# Side-chain changes in a minibinder for a phasin domain

The binder covers a mostly helical surface of a phasin domain-containing protein from Candidatus Paracaedibacteraceae. This surface is rich in methionine and other nonpolar side chains, with arginines at one end. The binder, a 63-residue miniprotein, lays two helices against it.

Target sequence: MSQNPFQNMQDMVKDMSSKVMGNMDKESMMMSHRKNMEALTEANRMAVEVMKSIAQLQSQYVKQTFDDMASIMKDAMAHPPVSKEAVAKHTDHVKSHVEKVVGHSSNVAGAIAKSQKEIFDLMHKRYSEGMGEMIDLRDKMRTKH

Starting binder sequence: SKEEEEYLDFLIERWKEALKLLKKLYKARKKAAKASGGNGILSIIDIFAFQKAISSIFSLLFN

Structure prediction before any mutation:
Amino acid sequence: MSQNPFQNMQDMVKDMSSKVMGNMDKESMMMSHRKNMEALTEANRMAVEVMKSIAQLQSQYVKQTFDDMASIMKDAMAHPPVSKEAVAKHTDHVKSHVEKVVGHSSNVAGAIAKSQKEIFDLMHKRYSEGMGEMIDLRDKMRTKH
Amino acid sequence: SKEEEEYLDFLIERWKEALKLLKKLYKARKKAAKASGGNGILSIIDIFAFQKAISSIFSLLFN
Repeated sequence: MSQNPFQNMQDMVKDMSSKVMGNMDKESMMMSHRKNMEALTEANRMAVEVMKSIAQLQSQYVKQTFDDMASIMKDAMAHPPVSKEAVAKHTDHVKSHVEKVVGHSSNVAGAIAKSQKEIFDLMHKRYSEGMGEMIDLRDKMRTKH
Repeated sequence: SKEEEEYLDFLIERWKEALKLLKKLYKARKKAAKASGGNGILSIIDIFAFQKAISSIFSLLFN
């Protein structure tokens, strides 16, 4: 059976810790690696959650579009565009549909912007902390005597 | 040891590169999102591509 990618990365970090770092640094390297994997896992969860939200928005939009188109066609068949009133009513239906299209696009754009910012903030924070952890380990080695 | 210090210096440089790429990726995707508006199917593809790119940047920390 093949190992999953996370297990392979854990094995590699453990091996490097035993070869390169002494007793005091093994635990720090393993903790840093675990934090990295936890952050990536959370970012993946956030991405899946927003994909689900957008799929739900898309499903609702498709249903509403179908219902609107059916209503517009039904009205057009019942009220031929031979009067100003019939043309105005048809125009209002089309305008209402266009407004729903704009609203849907705005909801999707908002969901993406929020999700990308949240995922970026999570990963940026983790990468900054990870870099600091490596710098701290290097500084300990430079001052230890 | 000298070897341990050189390895840590290498790791620190890899983390700097990863952070630079993460910032560049976010700026590019933020700009693209503002320019294109929201399409539901394209948005799902966009999030998948964003997450895959984050995973690829993460791999810099291991080779």

Every structure and effect described here comes from a computer model, and none has been measured. Each design changes the parent sequence, meaning the best binder so far. All changes are in the binder.

## Along the first helix

In what direction, if any, would A33L move predicted binding? It stays put. Late in the first helix, alanine only grazes target Q116, whereas leucine rests against target I112 and A113. The added nonpolar contact brings no evident benefit, so alanine stays.

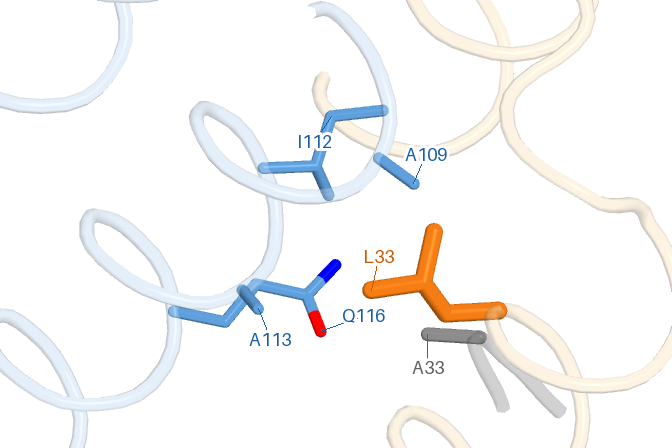
A33L beside target A109, I112, A113 and Q116, with the old side chain gray, the new one orange and target residues blue. Throughout, dashed lines are the polar contacts of just the one model drawn; the text goes by what most predictions agree on, which may be fewer bonds.

Is predicted binding up, down or flat after K2M? Flat. At the start of the first helix, neither lysine nor methionine keeps hold of the target, which probably explains why losing the charge matters so little.

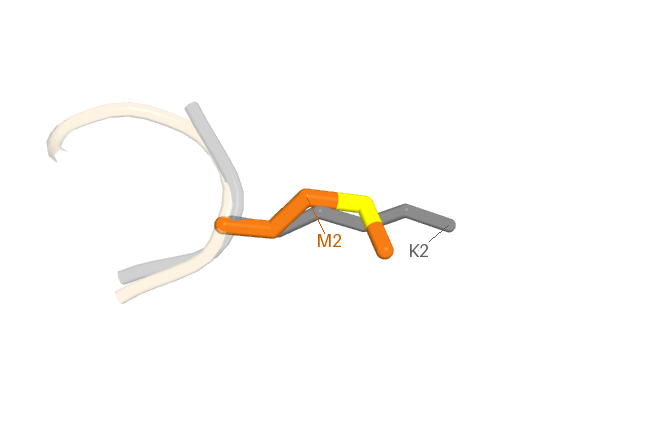
K2M, with no target residue near enough to be drawn.

Would the L8Y design be expected to bind better or worse than the parent sequence? About the same. Leucine, in the first helix, lies against target L137, R138 and M141. Tyrosine keeps L137 and R138 and trades M141 for M24. The site seems to have room for a ring without rewarding it.

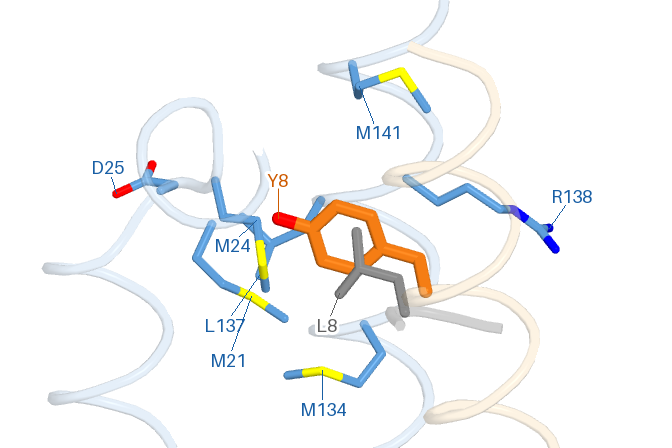
L8Y among target M24, M134, L137, R138 and M141.

Would L11Y be preferred over the parent sequence for engaging the target? No, neither is predicted to bind better. A turn further along, leucine just brushes target M29 and M134. Tyrosine settles against both and also reaches target H33, forming a hydrogen bond. These fuller contacts do not explain the unchanged result.

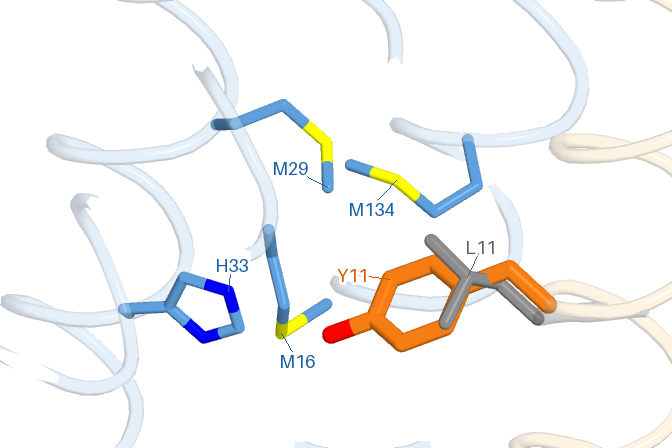
L11Y with target M16, M29, H33 and M134.

## Where the two helices run side by side

Which way would R29A and I47F together move predicted binding? Upward, and this design becomes the parent sequence. Position 29, in the first helix, only skims target Q116 as either arginine or alanine. In the second helix, I47 meets target A47, V50 and M51. Phenylalanine keeps these and extends to target I112, Q116 and I119, while binder G40 gains a backbone hydrogen bond to target S105. The ring plausibly fills a largely nonpolar space between target helices, although the pairing prevents giving it sole credit.

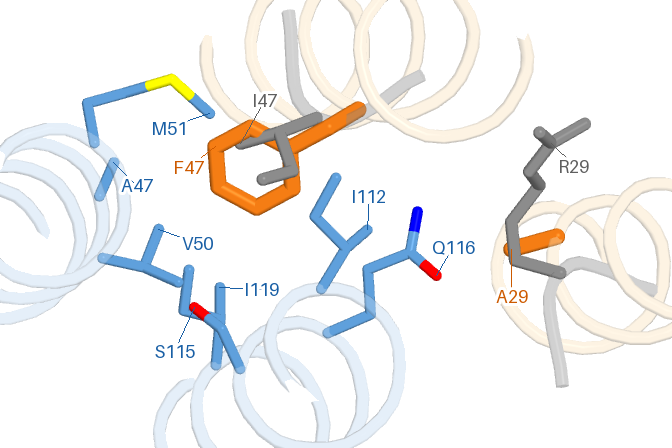
I47F, made with R29A, among target A47, V50, M51, I112, Q116 and I119.

Up, down or flat: where is modelled binding after L8A and L22M? Down. Binder L8, which in this parent touches target M24, L137, R138 and M141, keeps only R138 as alanine. Further along the first helix, methionine retains the contacts of L22 with target F120, M123 and H124 and adds Y127. The salt bridge from binder E5 to target R142 also disappears. Lost nonpolar cover at position 8 is a likely cause, but the flexible methionine may contribute. Neither change is kept.

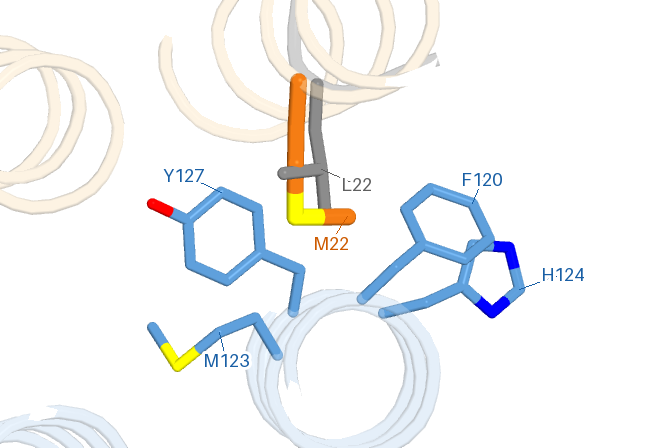
L22M, from the design that includes L8A, beside target F120, M123, H124 and Y127.

Should a design with E4D and S55A bind better or worse than the parent sequence? The prediction is about the same. Early in the first helix, E4 touches target V20, N23, M24 and M141 and hydrogen-bonds to the M24 backbone. The shorter aspartate reaches only M141. In the second helix, S55 loses its faint contact with target L40 on becoming alanine. These contacts appear dispensable.

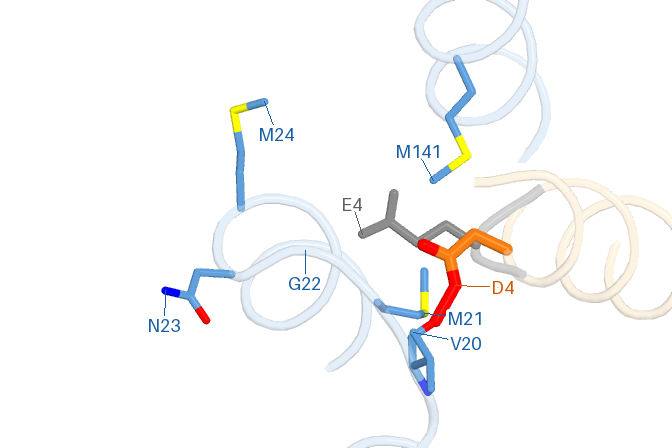
E4D, made with S55A, near target V20, N23, M24 and M141.

## Beside the target loop

Would the predictions prefer E4L to the parent sequence? No, the two are about level. Like aspartate, leucine keeps only target M141, and its side chain cannot make the hydrogen bond. Binder Y7 and L8 also lose target M24. Since both replacements are tolerated, the grip of E4 on this loop probably adds little.

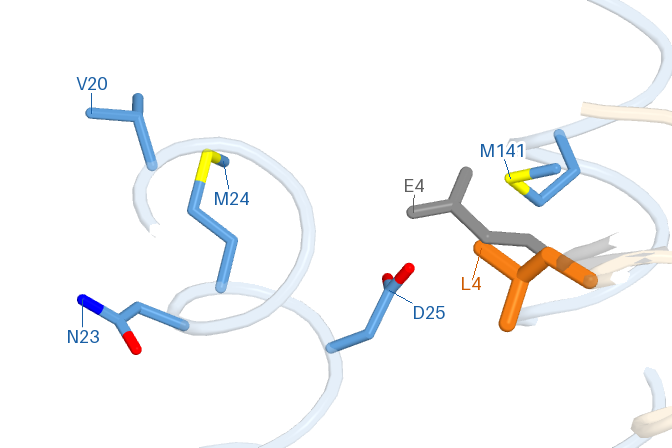
E4L near target V20, N23, M24, D25 and M141.

Where would L8Y move predicted binding, now that the parent sequence carries A29 and F47? Nowhere appreciable. Tyrosine holds target L137 and R138 but gives up M24 and M141. As before, the ring substitutes adequately for leucine, perhaps because it still covers the same part of the target helix. Leucine remains.

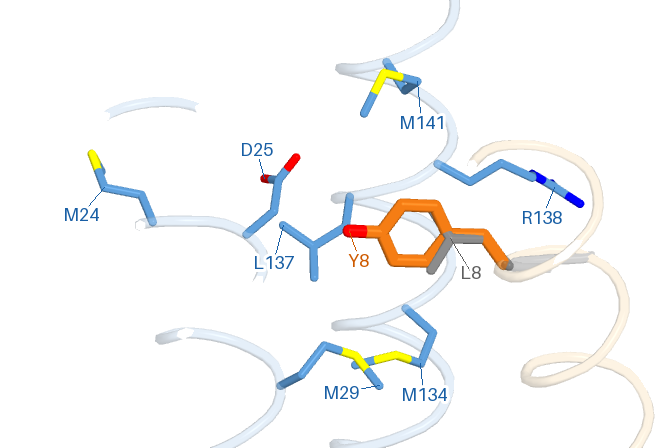
L8Y in the A29 and F47 background, with target M24, M29, M134, L137, R138 and M141.

## Across the central target helix

Is computed binding up, down or flat after L22R and F50L? Far down, so both changes are dropped. Arginine keeps the contacts of L22 with target F120, M123 and H124, adds Y127 and hydrogen-bonds to the F120 backbone. However, it brings a charge into mostly nonpolar surroundings, which may cost more than a hydrogen bond repays. In the second helix, F50 lies on target Q116 and I119, and the smaller leucine exchanges I119 for F120. Binder L19 and K23 also lose target H124. Either change, or both, could be responsible.

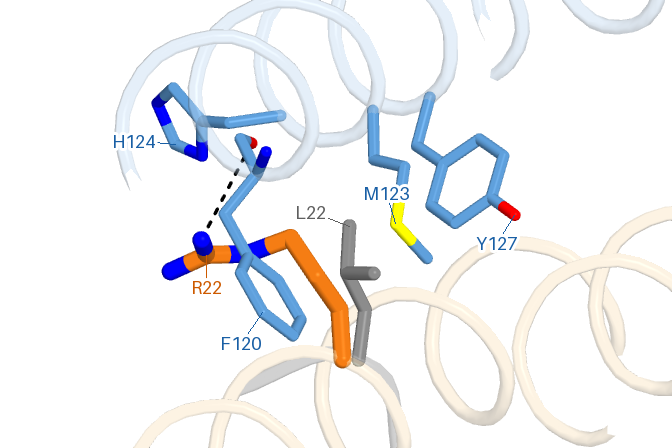
L22R, from the design that includes F50L, against target F120, M123, H124 and Y127.

Would a design with S43D and F47W be predicted to bind better or worse than the parent sequence? Worse. Early in the second helix, S43 touches target A109 and I112, and aspartate keeps only A109. Tryptophan holds target A47, V50, M51 and I112 but loses the reach of F47 to Q116 and I119. Backbone hydrogen bonds from binder G38 and G40 to target S105 vanish too. The larger ring may fit poorly, or the carboxylate may sit badly beside nonpolar residues. This design cannot separate the two, and neither is kept.

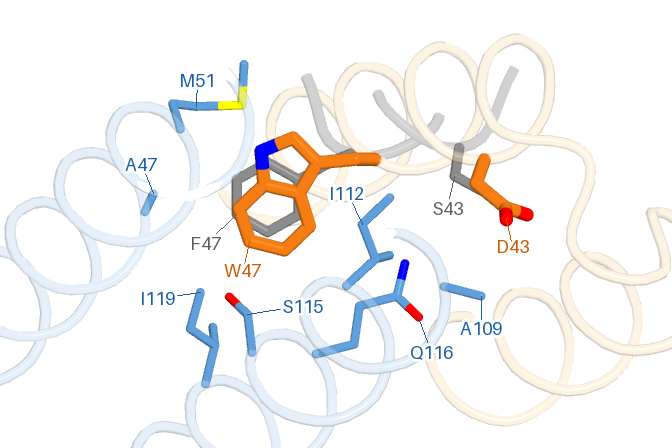
F47W and S43D with target A47, M51, A109, I112, Q116 and I119.

## The edges and middle of the interface

Would E5L be favored over the parent sequence? No, predicted binding is similar. Near the start of the first helix, glutamate forms a salt bridge with target R142. Leucine gives this up but lies against R142 and M141. The nonpolar contact may compensate, or a charge pair at the edge may be worth little in water.

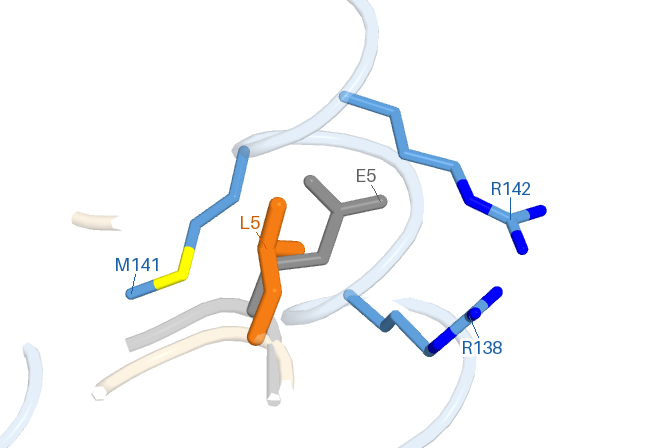
E5L beside target R138, M141 and R142.

In what direction would L11A and F62V shift modelled binding? It holds steady. Binder L11 is only lightly in touch with target M29 and M134, and alanine still grazes M134. At the end of the second helix, neither F62 in this parent nor valine has a lasting target contact. With tyrosine also tolerated, position 11 seems indifferent to size.

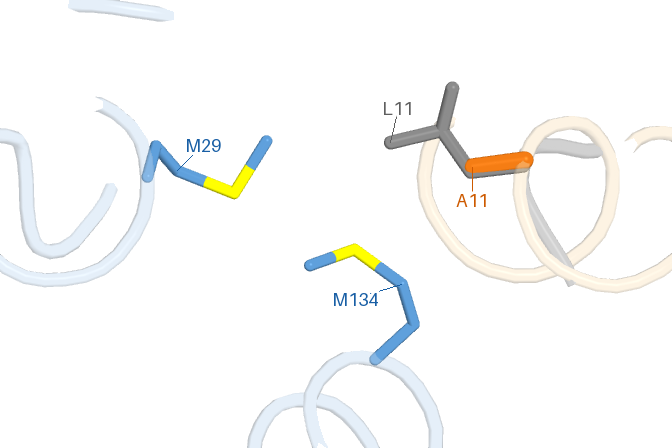
L11A, made with F62V, near target M29 and M134.

Up, down or flat: what is predicted for F50S? Down, so phenylalanine stays. Its ring, in the middle of the second helix, covers target Q116 and I119, while the small, polar serine has no stable contact. Binder Y26 and A29 pick up target Q116, evidently without making up the loss. Because this change stands alone, it is good evidence that F50 matters, probably by burying nonpolar surface.

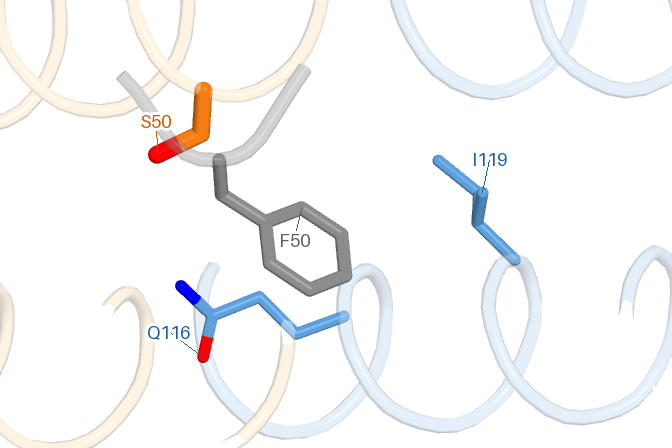
F50S beside target Q116 and I119.

## The starts of the helices

Would G40P be expected to bind better or worse than the parent sequence? Better, and it joins the parent sequence. At the start of the second helix, glycine makes a backbone hydrogen bond to target S105. Proline instead sets its ring against S105 and V108. Binder G38 loses its own hydrogen bond to S105, and S43 loosens from target A109 and I112. Proline often suits the first turn of a helix, so a stiffer backbone and new nonpolar contact may outweigh these losses.

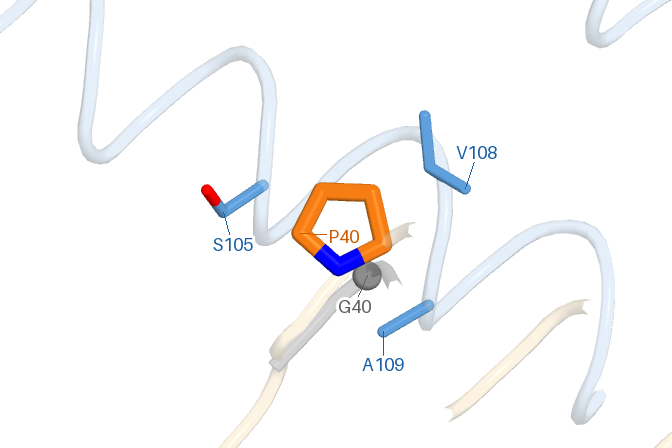
G40P with target S105, V108 and A109.

Would K2M be preferred now that the parent sequence carries P40? No, neither is predicted to have the advantage. Position 2 again makes no sustained contact as lysine or methionine. Binder Y26 gains target Q116, far from the change and to no clear effect.

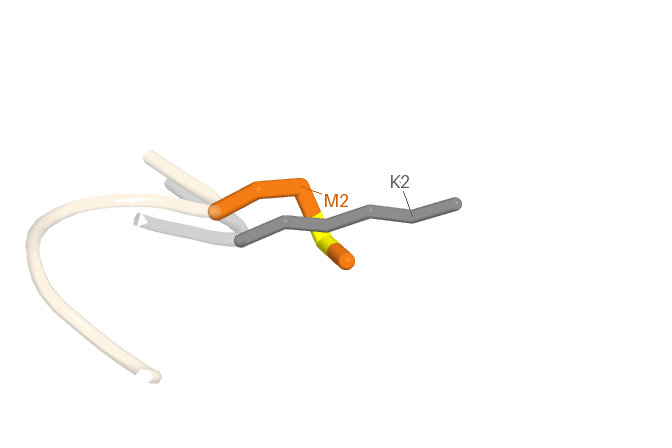
K2M in the P40 background, with no target residue close enough to show.

## The faces of the helices

Which way would W15Y move predicted binding? Upward, and the parent sequence takes up the change. In the middle of the first helix, tryptophan lies against target N36, Y127, G130, M131 and M134. Tyrosine preserves the contacts from Y127 to M134 and forms a hydrogen bond with N36. Elsewhere, binder Y7, L11 and F62 gain target M16, M134 and M9, respectively. The smaller ring may let the partners settle together while its hydroxyl satisfies a polar neighbor.

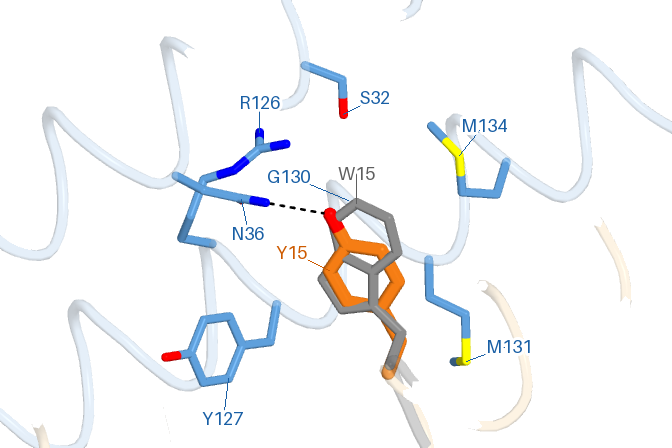
W15Y among target N36, Y127, G130, M131 and M134.

Is modelled binding up, down or flat after S43V? Flat, so serine stays. In this parent, S43 in the second helix scarcely reaches target A109 and I112. Valine makes firmer contact with I112, and binder I44 gains target V108. A small nonpolar side chain seems to fit here without adding much.

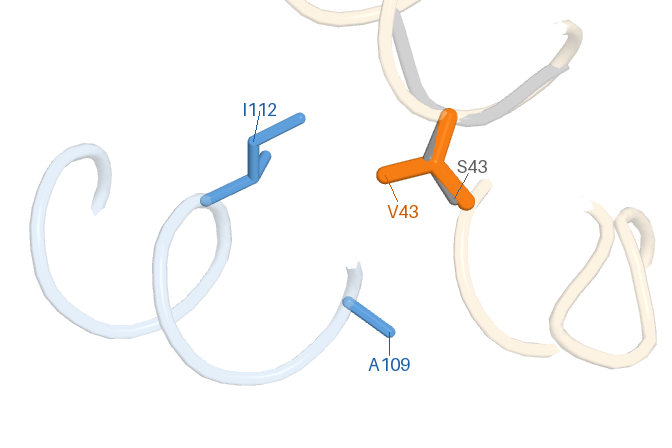
S43V beside target A109 and I112.

## The whole interface

The best design carries W15Y, R29A, G40P and I47F. It is predicted to bind far better than the starting sequence, and its interface is modelled with confidence.

Final binder sequence: SKEEEEYLDFLIERYKEALKLLKKLYKAAKKAAKASGGNPILSIIDFFAFQKAISSIFSLLFN

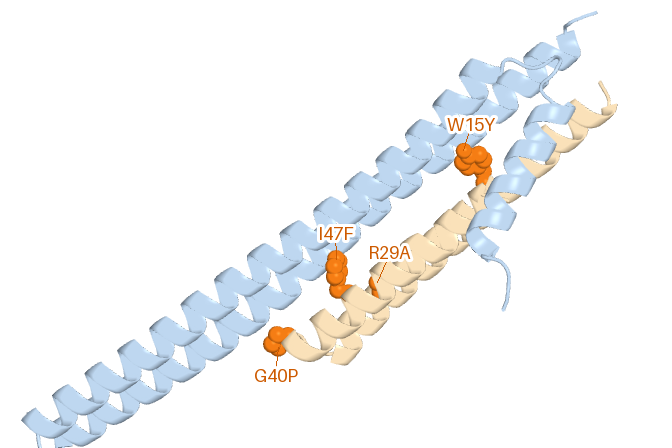
The final complex, with the target pale blue, the binder pale orange and side chains that differ from the start as orange spheres.

The predictions favor aromatic side chains matched to their sites. Binder position 15 suits tyrosine, lying by target Y127, M131 and M134 and hydrogen-bonding to N36. Position 50 suits phenylalanine over target Q116 and I119. Phenylalanine at 47 spans the target from V50 and M51 to I112 and I119, although its predicted gain comes together with R29A. At position 40, proline beside target S105 and V108 is favored over glycine.

Around these, the modelled interface has leucine at binder position 22 against target F120 and M123, and a sizeable side chain, leucine or tyrosine, at 8. Binder I12, L19 and F58 add nonpolar contact, and D9 pairs with target R138, but these four are never varied. Positions 2, 4, 5, 11, 33, 55 and 62 tolerate the changes tried, and extra contacts alone do not ensure better predicted binding.

The predictions argue against serine at 50 and, most strongly, against L22R with F50L. They also disfavor L8A with L22M and S43D with F47W. Although these pairs leave individual blame uncertain, they suggest avoiding charges beside the target's nonpolar patches, shrinking the side chains that cover them, or enlarging the ring at 47.